Review of a minibinder against a dinitrogenase iron-molybdenum cofactor biosynthesis protein

The target is a bacterial dinitrogenase iron-molybdenum cofactor biosynthesis domain-containing protein.

Target sequence: MRIAIPTNNPGGMEASRSDHFGHCDVFTLVEVDDNKKITSVEMLPVPDHGAGGCMVPVNFLRDAGVQAIVVGGIGARPMQGFAEVGIDVYWADRNSIPDAAAVMEKFSAGQLPKMNADQACGGGSACHH

Starting binder sequence: SPALERMLIARLRYLLRRARSEREVRRIRRRFQRIFLRNGVDNAALFAAYRILRRYRRRYRRR

In silico complex, binder last:
Amino acid sequence: MRIAIPTNNPGGMEASRSDHFGHCDVFTLVEVDDNKKITSVEMLPVPDHGAGGCMVPVNFLRDAGVQAIVVGGIGARPMQGFAEVGIDVYWADRNSIPDAAAVMEKFSAGQLPKMNADQACGGGSACHH
Amino acid sequence: SPALERMLIARLRYLLRRARSEREVRRIRRRFQRIFLRNGVDNAALFAAYRILRRYRRRYRRR
């Protein structure tokens, strides 16, 4: 299972969380096996140039084989996009869960809530406008 | 194994105590992330290593 965590440069398990999944510096990709053991960590850099709307990063993650993403907030449009491509969305508070390692500690323990479309604007700064 | 995990954690701490720059800490971090994943350590040991590394990263920010 491949999990994406939006992170600031340089990425990796010690990297701080990005404010926005669609404009992050790098996705930290964590692979877990059937026993939920972490087997690899890699970084998937995102170009500095934003291109198009919120579906560009959604399709980028699908093409990278991502099965779940962990966000601190997300708008309704990208939430719908993740559902369409079969990527599960989990919520993790950025203040209490500040880096990718902390996210994975909570995720592997089953302590992060899975989001649905009705929850997309409840989680913080992602609902500007 | 628990013994291997303890040895790797102890070695990580030893090298970080002797590191003199952020560059050395980054090299130690990269090396130990690879070693930990290659040896298939339990998640608890992996998370403990990341907590140690975070502590030493902050130590060298101002030097």

Structures and outcomes alike are computed rather than measured, with each effect judged by comparing a structure prediction model's interface scores.

The first design carries the binder mutations L46->D and L53->V, and it is a poorer predicted binder than the starting design, which remains the parent sequence. Originally, L46 rests against target I38 and L53 against target E14. The variant cannot be placed reliably, so its contacts are unknown. A carboxylate beside the nonpolar target I38 is a plausible cost, although the shorter valine may also contribute.

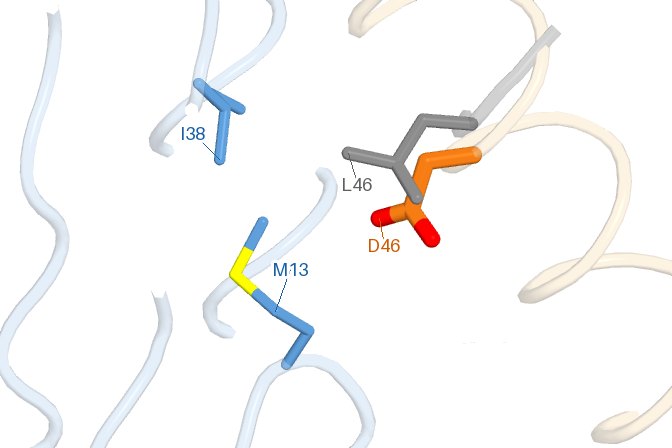
L46->D overlaid on the parent pose near target M13 and I38, with the old side chain in gray, the new one in orange and target residues in blue. Dashes in these pictures mark polar contacts in a single prediction; the text counts only contacts that most of the models share.

Combining L37->I with R57->E is predicted to be damaging, and neither is kept. In the parent sequence, binder L37 grazes target I38 through V41, while R57 hydrogen-bonds to the backbone of target E14. No dependable pose emerges after the change. Glutamate cannot donate that bond and would bring like charges together, which may explain the loss.

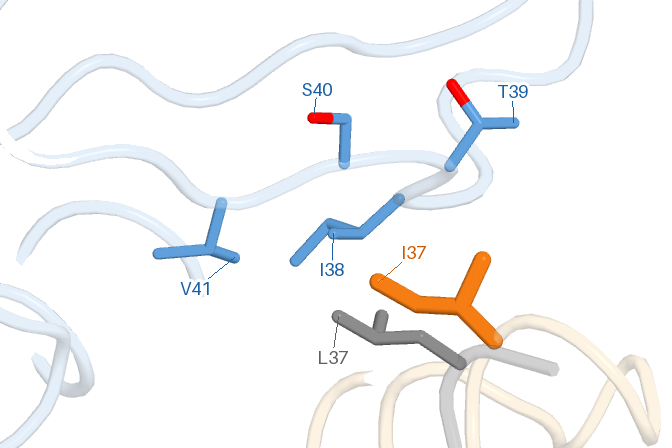
L37->I with target I38, T39, S40 and V41.

F36->M and V41->S are predicted to be tolerated, with no gain, so the parent sequence stands. Binder position 36 has no consistent target contact with either side chain, and position 41 only brushes target K37 before and after.

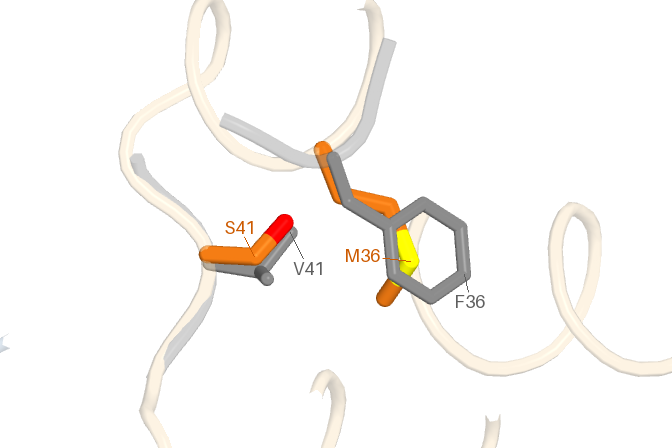
V41->S and F36->M, with no target residue close enough to draw.

The design with N43->E and F47->W is inferior by the score and is set aside. Binder N43 hydrogen-bonds to the backbone of target K36 and I38, and F47 sits against target I38, M104 and E105. The variant has no trustworthy placement. Glutamate lacks the amide's hydrogen-bond donor and tryptophan may be too large, so either could be responsible.

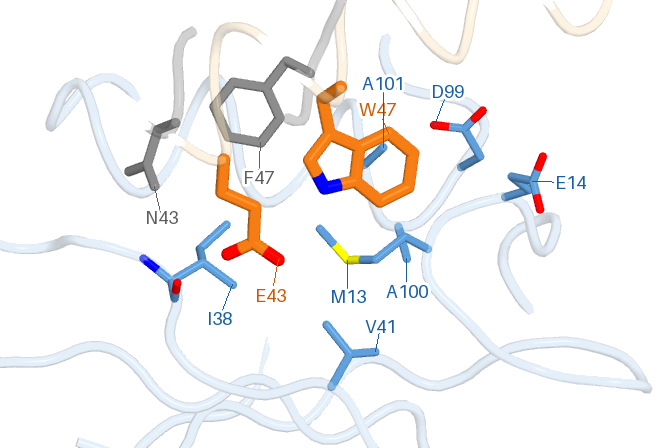
F47->W and N43->E overlaid on the parent pose, with target residues including M13, I38 and A101.

R26->Y together with Q33->E gives a better predicted binder, which becomes the parent sequence. Both lie in the binder's second helix. R26 has no regular partner, whereas Y26 just reaches target P10 and M43. Position 33 trades a glancing contact with target E14 for packing against target V41, and binder L37 settles onto target T39. A closer fit of this helix may explain the gain, but neither mutation can be credited alone.

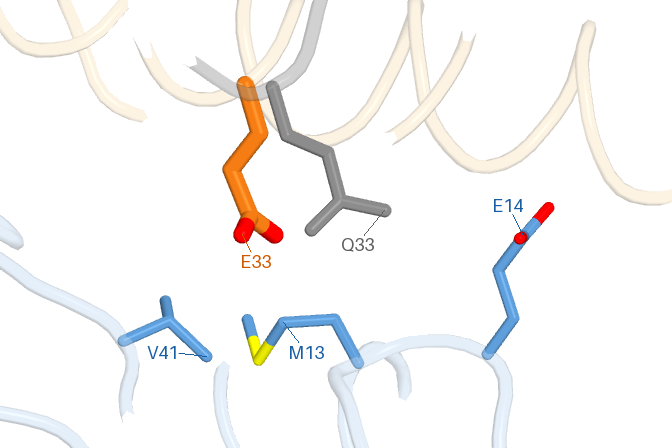
Q33->E with target M13, E14 and V41.

With R29->W and L46->I, the score is about level, and the pair is not adopted. W29 still lies against target E14, with a hydrogen bond replacing the arginine's salt bridge, while I46 only skims target I38. Binder Y26 gains packing against target E14, and binder Y50 gains packing and a hydrogen bond with target D99. These gains and losses may cancel.

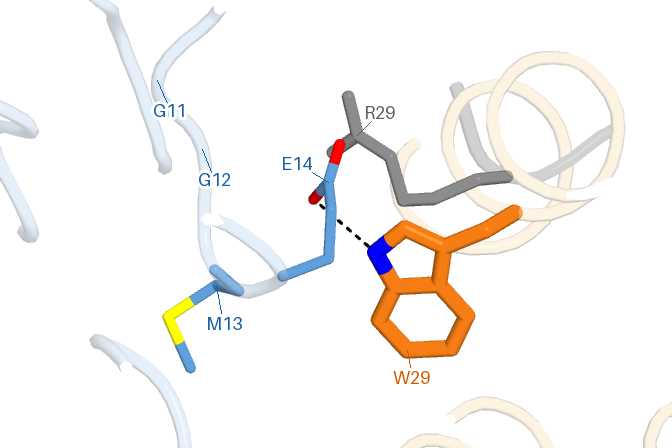
R29->W with target G11, G12, M13 and E14.

V41->I paired with N43->D is predicted to be severely damaging and is discarded. Binder V41 has only a marginal contact with target K37, but N43 nestles against target K37 and I38 and bonds to the backbone of target K36 and I38. The variant's pose is uncertain. Both acidic replacements of N43 accompany such uncertainty, suggesting that the neutral amide matters, although neither is tested alone.

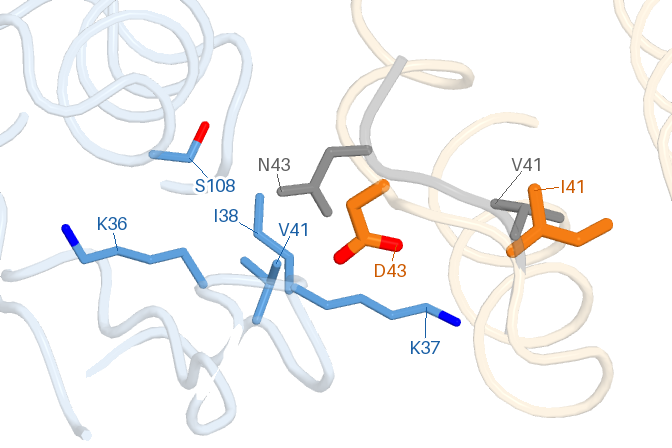
N43->D and V41->I overlaid on the parent pose, with target residues including K36, K37 and I38.

The design carrying R30->Q and D42->S is far superior by the score, and both mutations enter the parent sequence. In the second helix, R30 lightly touches target V41 and M43, while Q30 has no stable contact. In the loop, D42 has no steady partner in this parent, and S42 just reaches target K37. These small contact changes do not explain so large a gain.

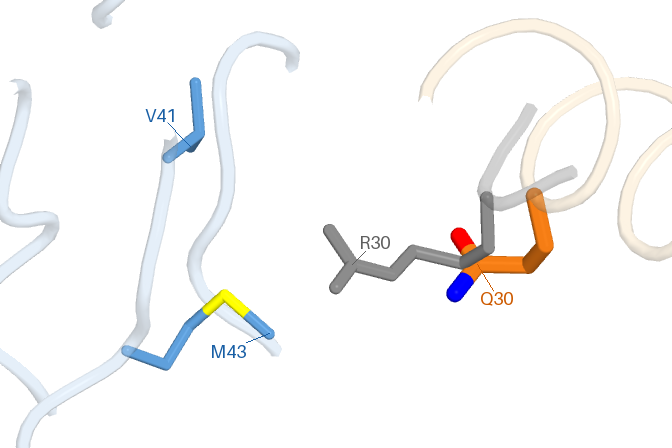
R30->Q with target V41 and M43.

R29->G with F36->M is predicted to be advantageous, and both are carried forward. Glycine gives up the salt bridge and most of the contact with target E14, and position 36 stays out of the interface. Binder Q30 now hydrogen-bonds to target E14, Y26 meets target P10, and E33 packs against target V41 and escapes the like charge of target E14. Binder N43 and Y50 lose packing against target I38 and E14, respectively. Since F36->M appears earlier in a neutral pair, the likelier cause is that removing bulk at position 29 lets its neighbors rearrange.

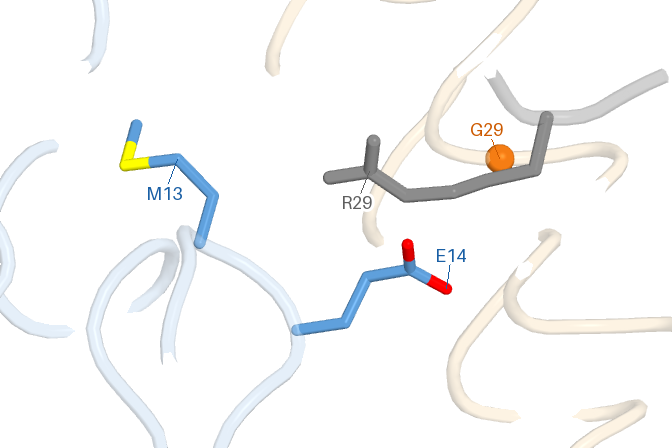
R29->G with target M13 and E14.

Introducing L37->Q and F47->Y makes a much poorer predicted binder, leaving the parent sequence unchanged. L37 lies along target I38, T39 and S40, whereas Q37 merely grazes target I38 and V41. Y47 keeps the phenylalanine's contacts and adds a hydrogen bond to the backbone of target M104. Binder Y26 and Y50 gain packing against target E14, but Q30 loses its bond there. Lost leucine packing is a likely cause, though a cost from the tyrosine cannot be excluded.

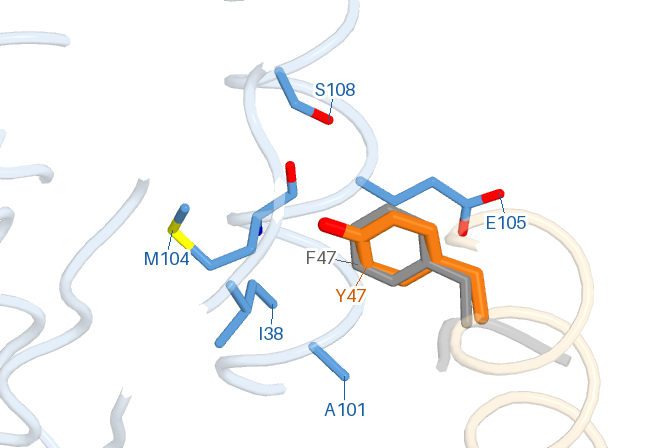
F47->Y with target I38, A101, M104, E105 and S108.

L15->E and V41->S yield a design that is superior by the score and takes over as the parent sequence. Position 15, in the first helix, has no consistent target contact in either form, and S41 brushes target K37 as the valine does. Elsewhere, binder Y26 gains a hydrogen bond to the backbone of target G11. Contacts at the mutated sites do not account for the improvement, so the effect may be indirect.

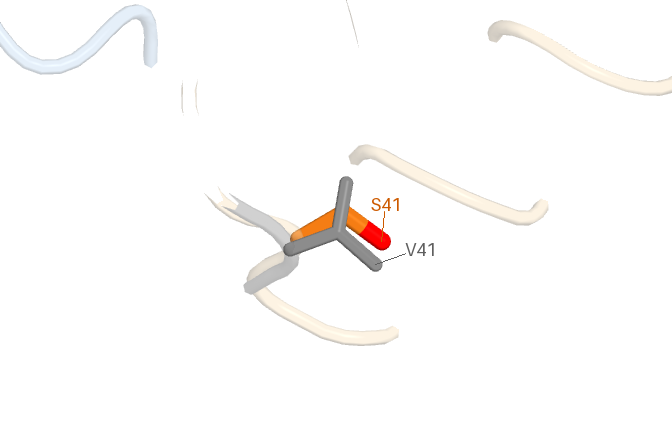
V41->S, with no target residue near enough to show.

R11->E plus Y14->A is predicted to be neutral and is not retained. Neither of these first-helix positions engages the target before or after, which fits the outcome. Binder N43 regains packing against target I38 without an evident benefit.

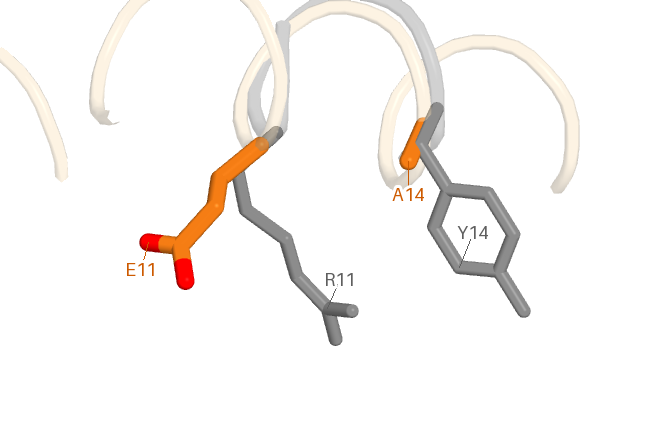
R11->E and Y14->A, with no target residue within drawing range.

The pairing of Q30->V and G40->W is far inferior by the score and is dropped. Valine cannot make the glutamine's hydrogen bond to target E14, while W40 preserves the loop's backbone bond to target K37. Binder Y26 also loses its bond to target G11, and L37 its packing against target V41. The missing hydrogen bonds may matter, or the loop may need a backbone shape that glycine adopts more easily.

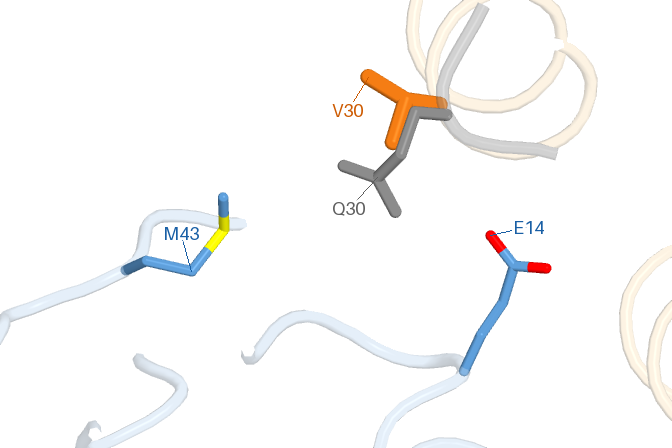
Q30->V with target E14 and M43.

For L37->A with R58->I, the prediction is a much poorer binder, so the parent sequence is retained. Alanine gives up all of the leucine's packing along target I38 through V41, and I58 loses the arginine's faint contact with target P98. Binder L46 also stops packing against target I38, although Y50 gains contact with target E14. Because R58 is peripheral, the gap left at position 37 is the more probable cause.

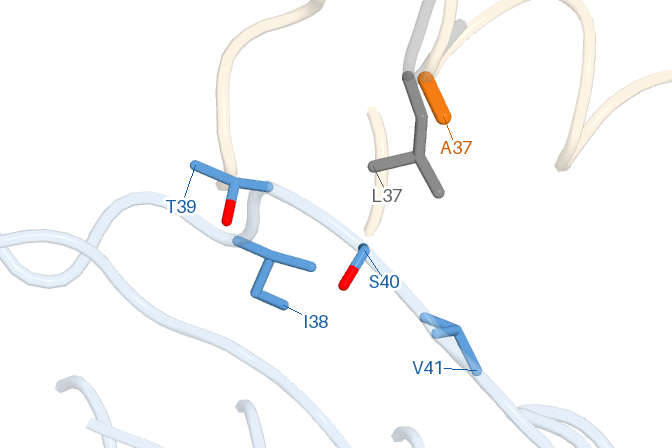
L37->A with target I38, T39, S40 and V41.

L46->F and R54->F, both in the third helix, are predicted to be strongly damaging together and are not kept. F46 makes less contact with target I38 than the leucine does. F54 leans on target P98 in place of the arginine's salt bridge to target D99, and binder Y26 loses its bond to target G11. The new ring contact apparently cannot make up for these losses.

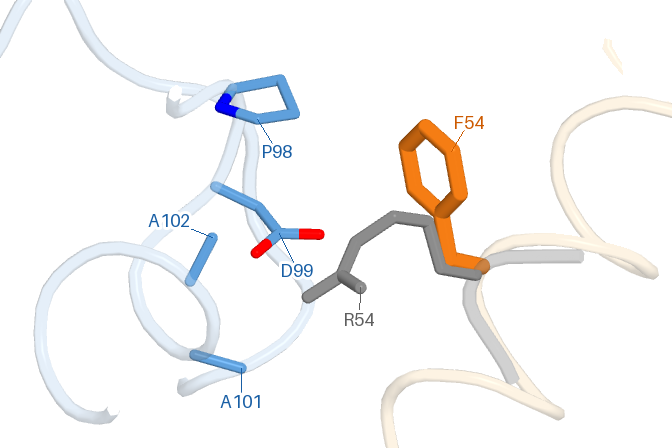
R54->F with target P98, D99, A101 and A102.

A design with Q30->Y and Y50->W is a poorer predicted binder and goes no further. Y30 only skims target E14 and M43, forfeiting the glutamine's hydrogen bond. W50 keeps the tyrosine's contacts with target M13 and A101 and adds target I38, while binder Y26 no longer bonds to target G11. The larger rings may gain surface at the expense of well-aligned polar contacts.

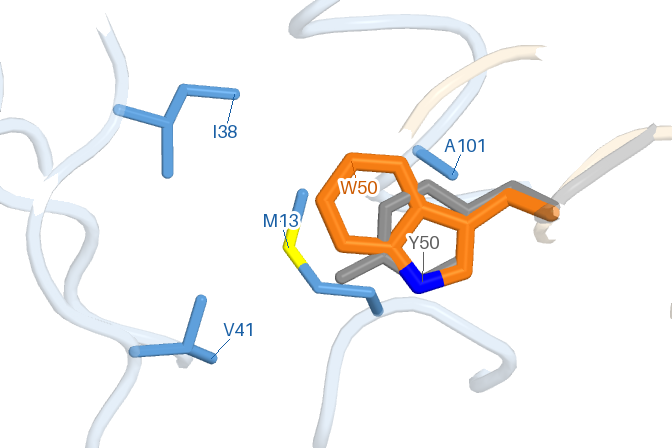
Y50->W with target M13, I38, V41 and A101.

V25->A alongside R51->L is inferior by the score, and the parent sequence stays. A25 loses a light touch on target E14, and L51 cannot replace the arginine's salt bridge to target E105. Binder Q30 also loses its bond to target E14, while N43 gains packing against target I38. The reduced pairing with the target's acidic side chains is a reasonable explanation.

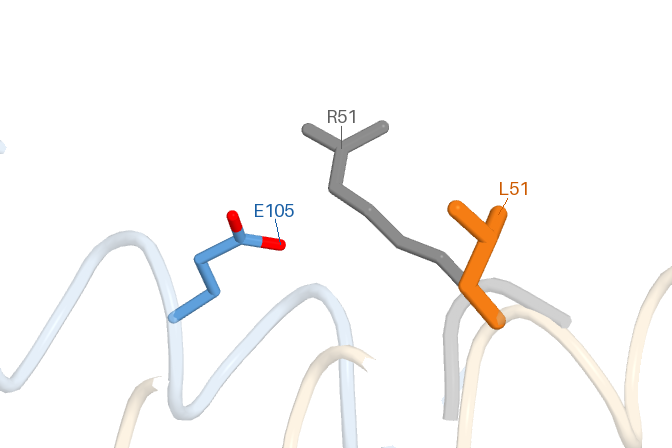
R51->L with target E105.

Together, L37->T and L46->F are predicted to be highly damaging, and neither is adopted. T37 still packs against target T39 and S40 but no longer against the nonpolar target I38 and V41. F46 contacts target M13 as well as I38, while binder Q30 and L53 lose their respective bond and packing with target E14. Threonine may be too short and polar, but L46->F also occurs in an earlier large decline, so the cause remains unresolved.

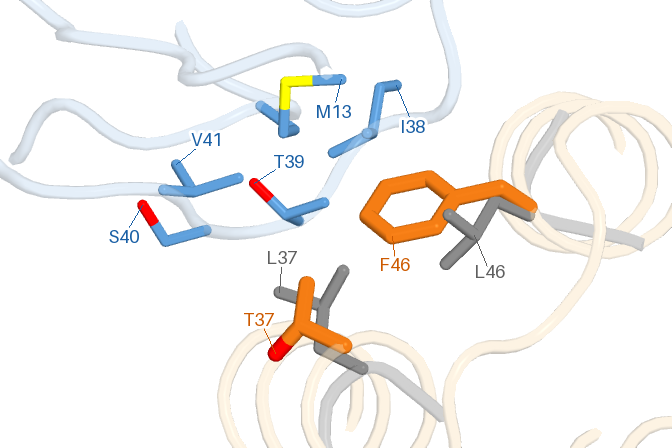
L37->T and L46->F with target M13, I38, T39, S40 and V41.

Y50->M combined with R54->Y is far inferior by the score and is rejected. M50 keeps contact with target M13 and A101 and adds target E14, while Y54 exchanges the salt bridge to target D99 for packing against target P98. Binder Q30 and E33 gain contacts with target E14 and M13, respectively, but L53 loses its packing and R57 its salt bridge at target E14. Both aromatic replacements of R54 accompany large declines, which suggests that its charge matters.

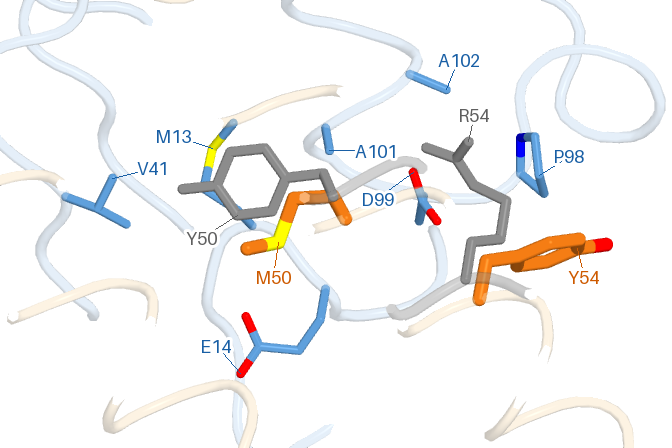
Y50->M and R54->Y with target residues including M13, E14, P98, D99 and A101.

The best design overall carries L15->E, R26->Y, R29->G, R30->Q, Q33->E, F36->M, V41->S and D42->S. It is a far better predicted binder than the starting design, and its interface is modelled with confidence.

Final binder sequence: SPALERMLIARLRYELRRARSEREVYRIGQRFERIMLRNGSSNAALFAAYRILRRYRRRYRRR

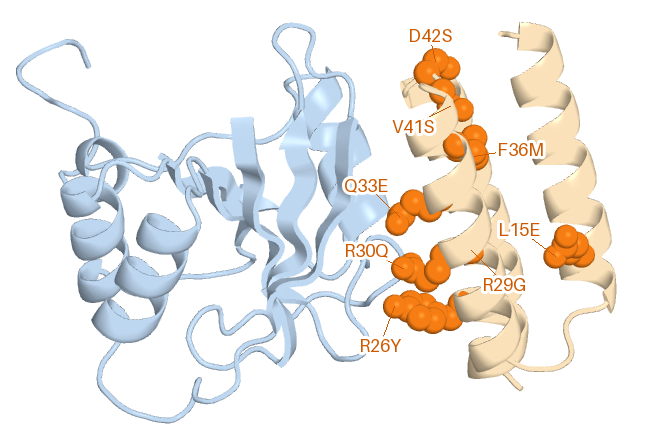
The whole final complex, with the target in pale blue, the binder in pale orange and side chains that differ from the start as orange spheres.

The predictions favor a nonpolar center around target I38, although the paired mutations make each single-position preference an inference. Binder L37 covers target I38 through V41, L46 adjoins target I38, and F47 spans target I38, M104 and E105. Binder Y50 extends the patch to target M13 and A101. At one edge, binder G40 and N43 hydrogen-bond to the target's K36 to I38 loop.

Around that center, the predictions favor positive side chains on the third helix: R51 for target E105, R54 for target D99, and R57 for target E14 and D99, with L53 also resting against target E14. On the second helix, they favor tyrosine at 26 for target P10 and G11, glycine at 29, a hydrogen-bonding glutamine at 30 for target E14, and E33 against target V41. Binder S42 is worth keeping with Q30, since the pair brings a large, if unexplained, predicted gain.

The predictions argue against replacing binder L37, especially with something small or polar, and against acidic residues at 43, 46 or 57. Designs with larger aromatic side chains at 30, 40, 46, 47 or 50 also fare worse, as do those that give up the arginine at 51 or 54, even when they add packing.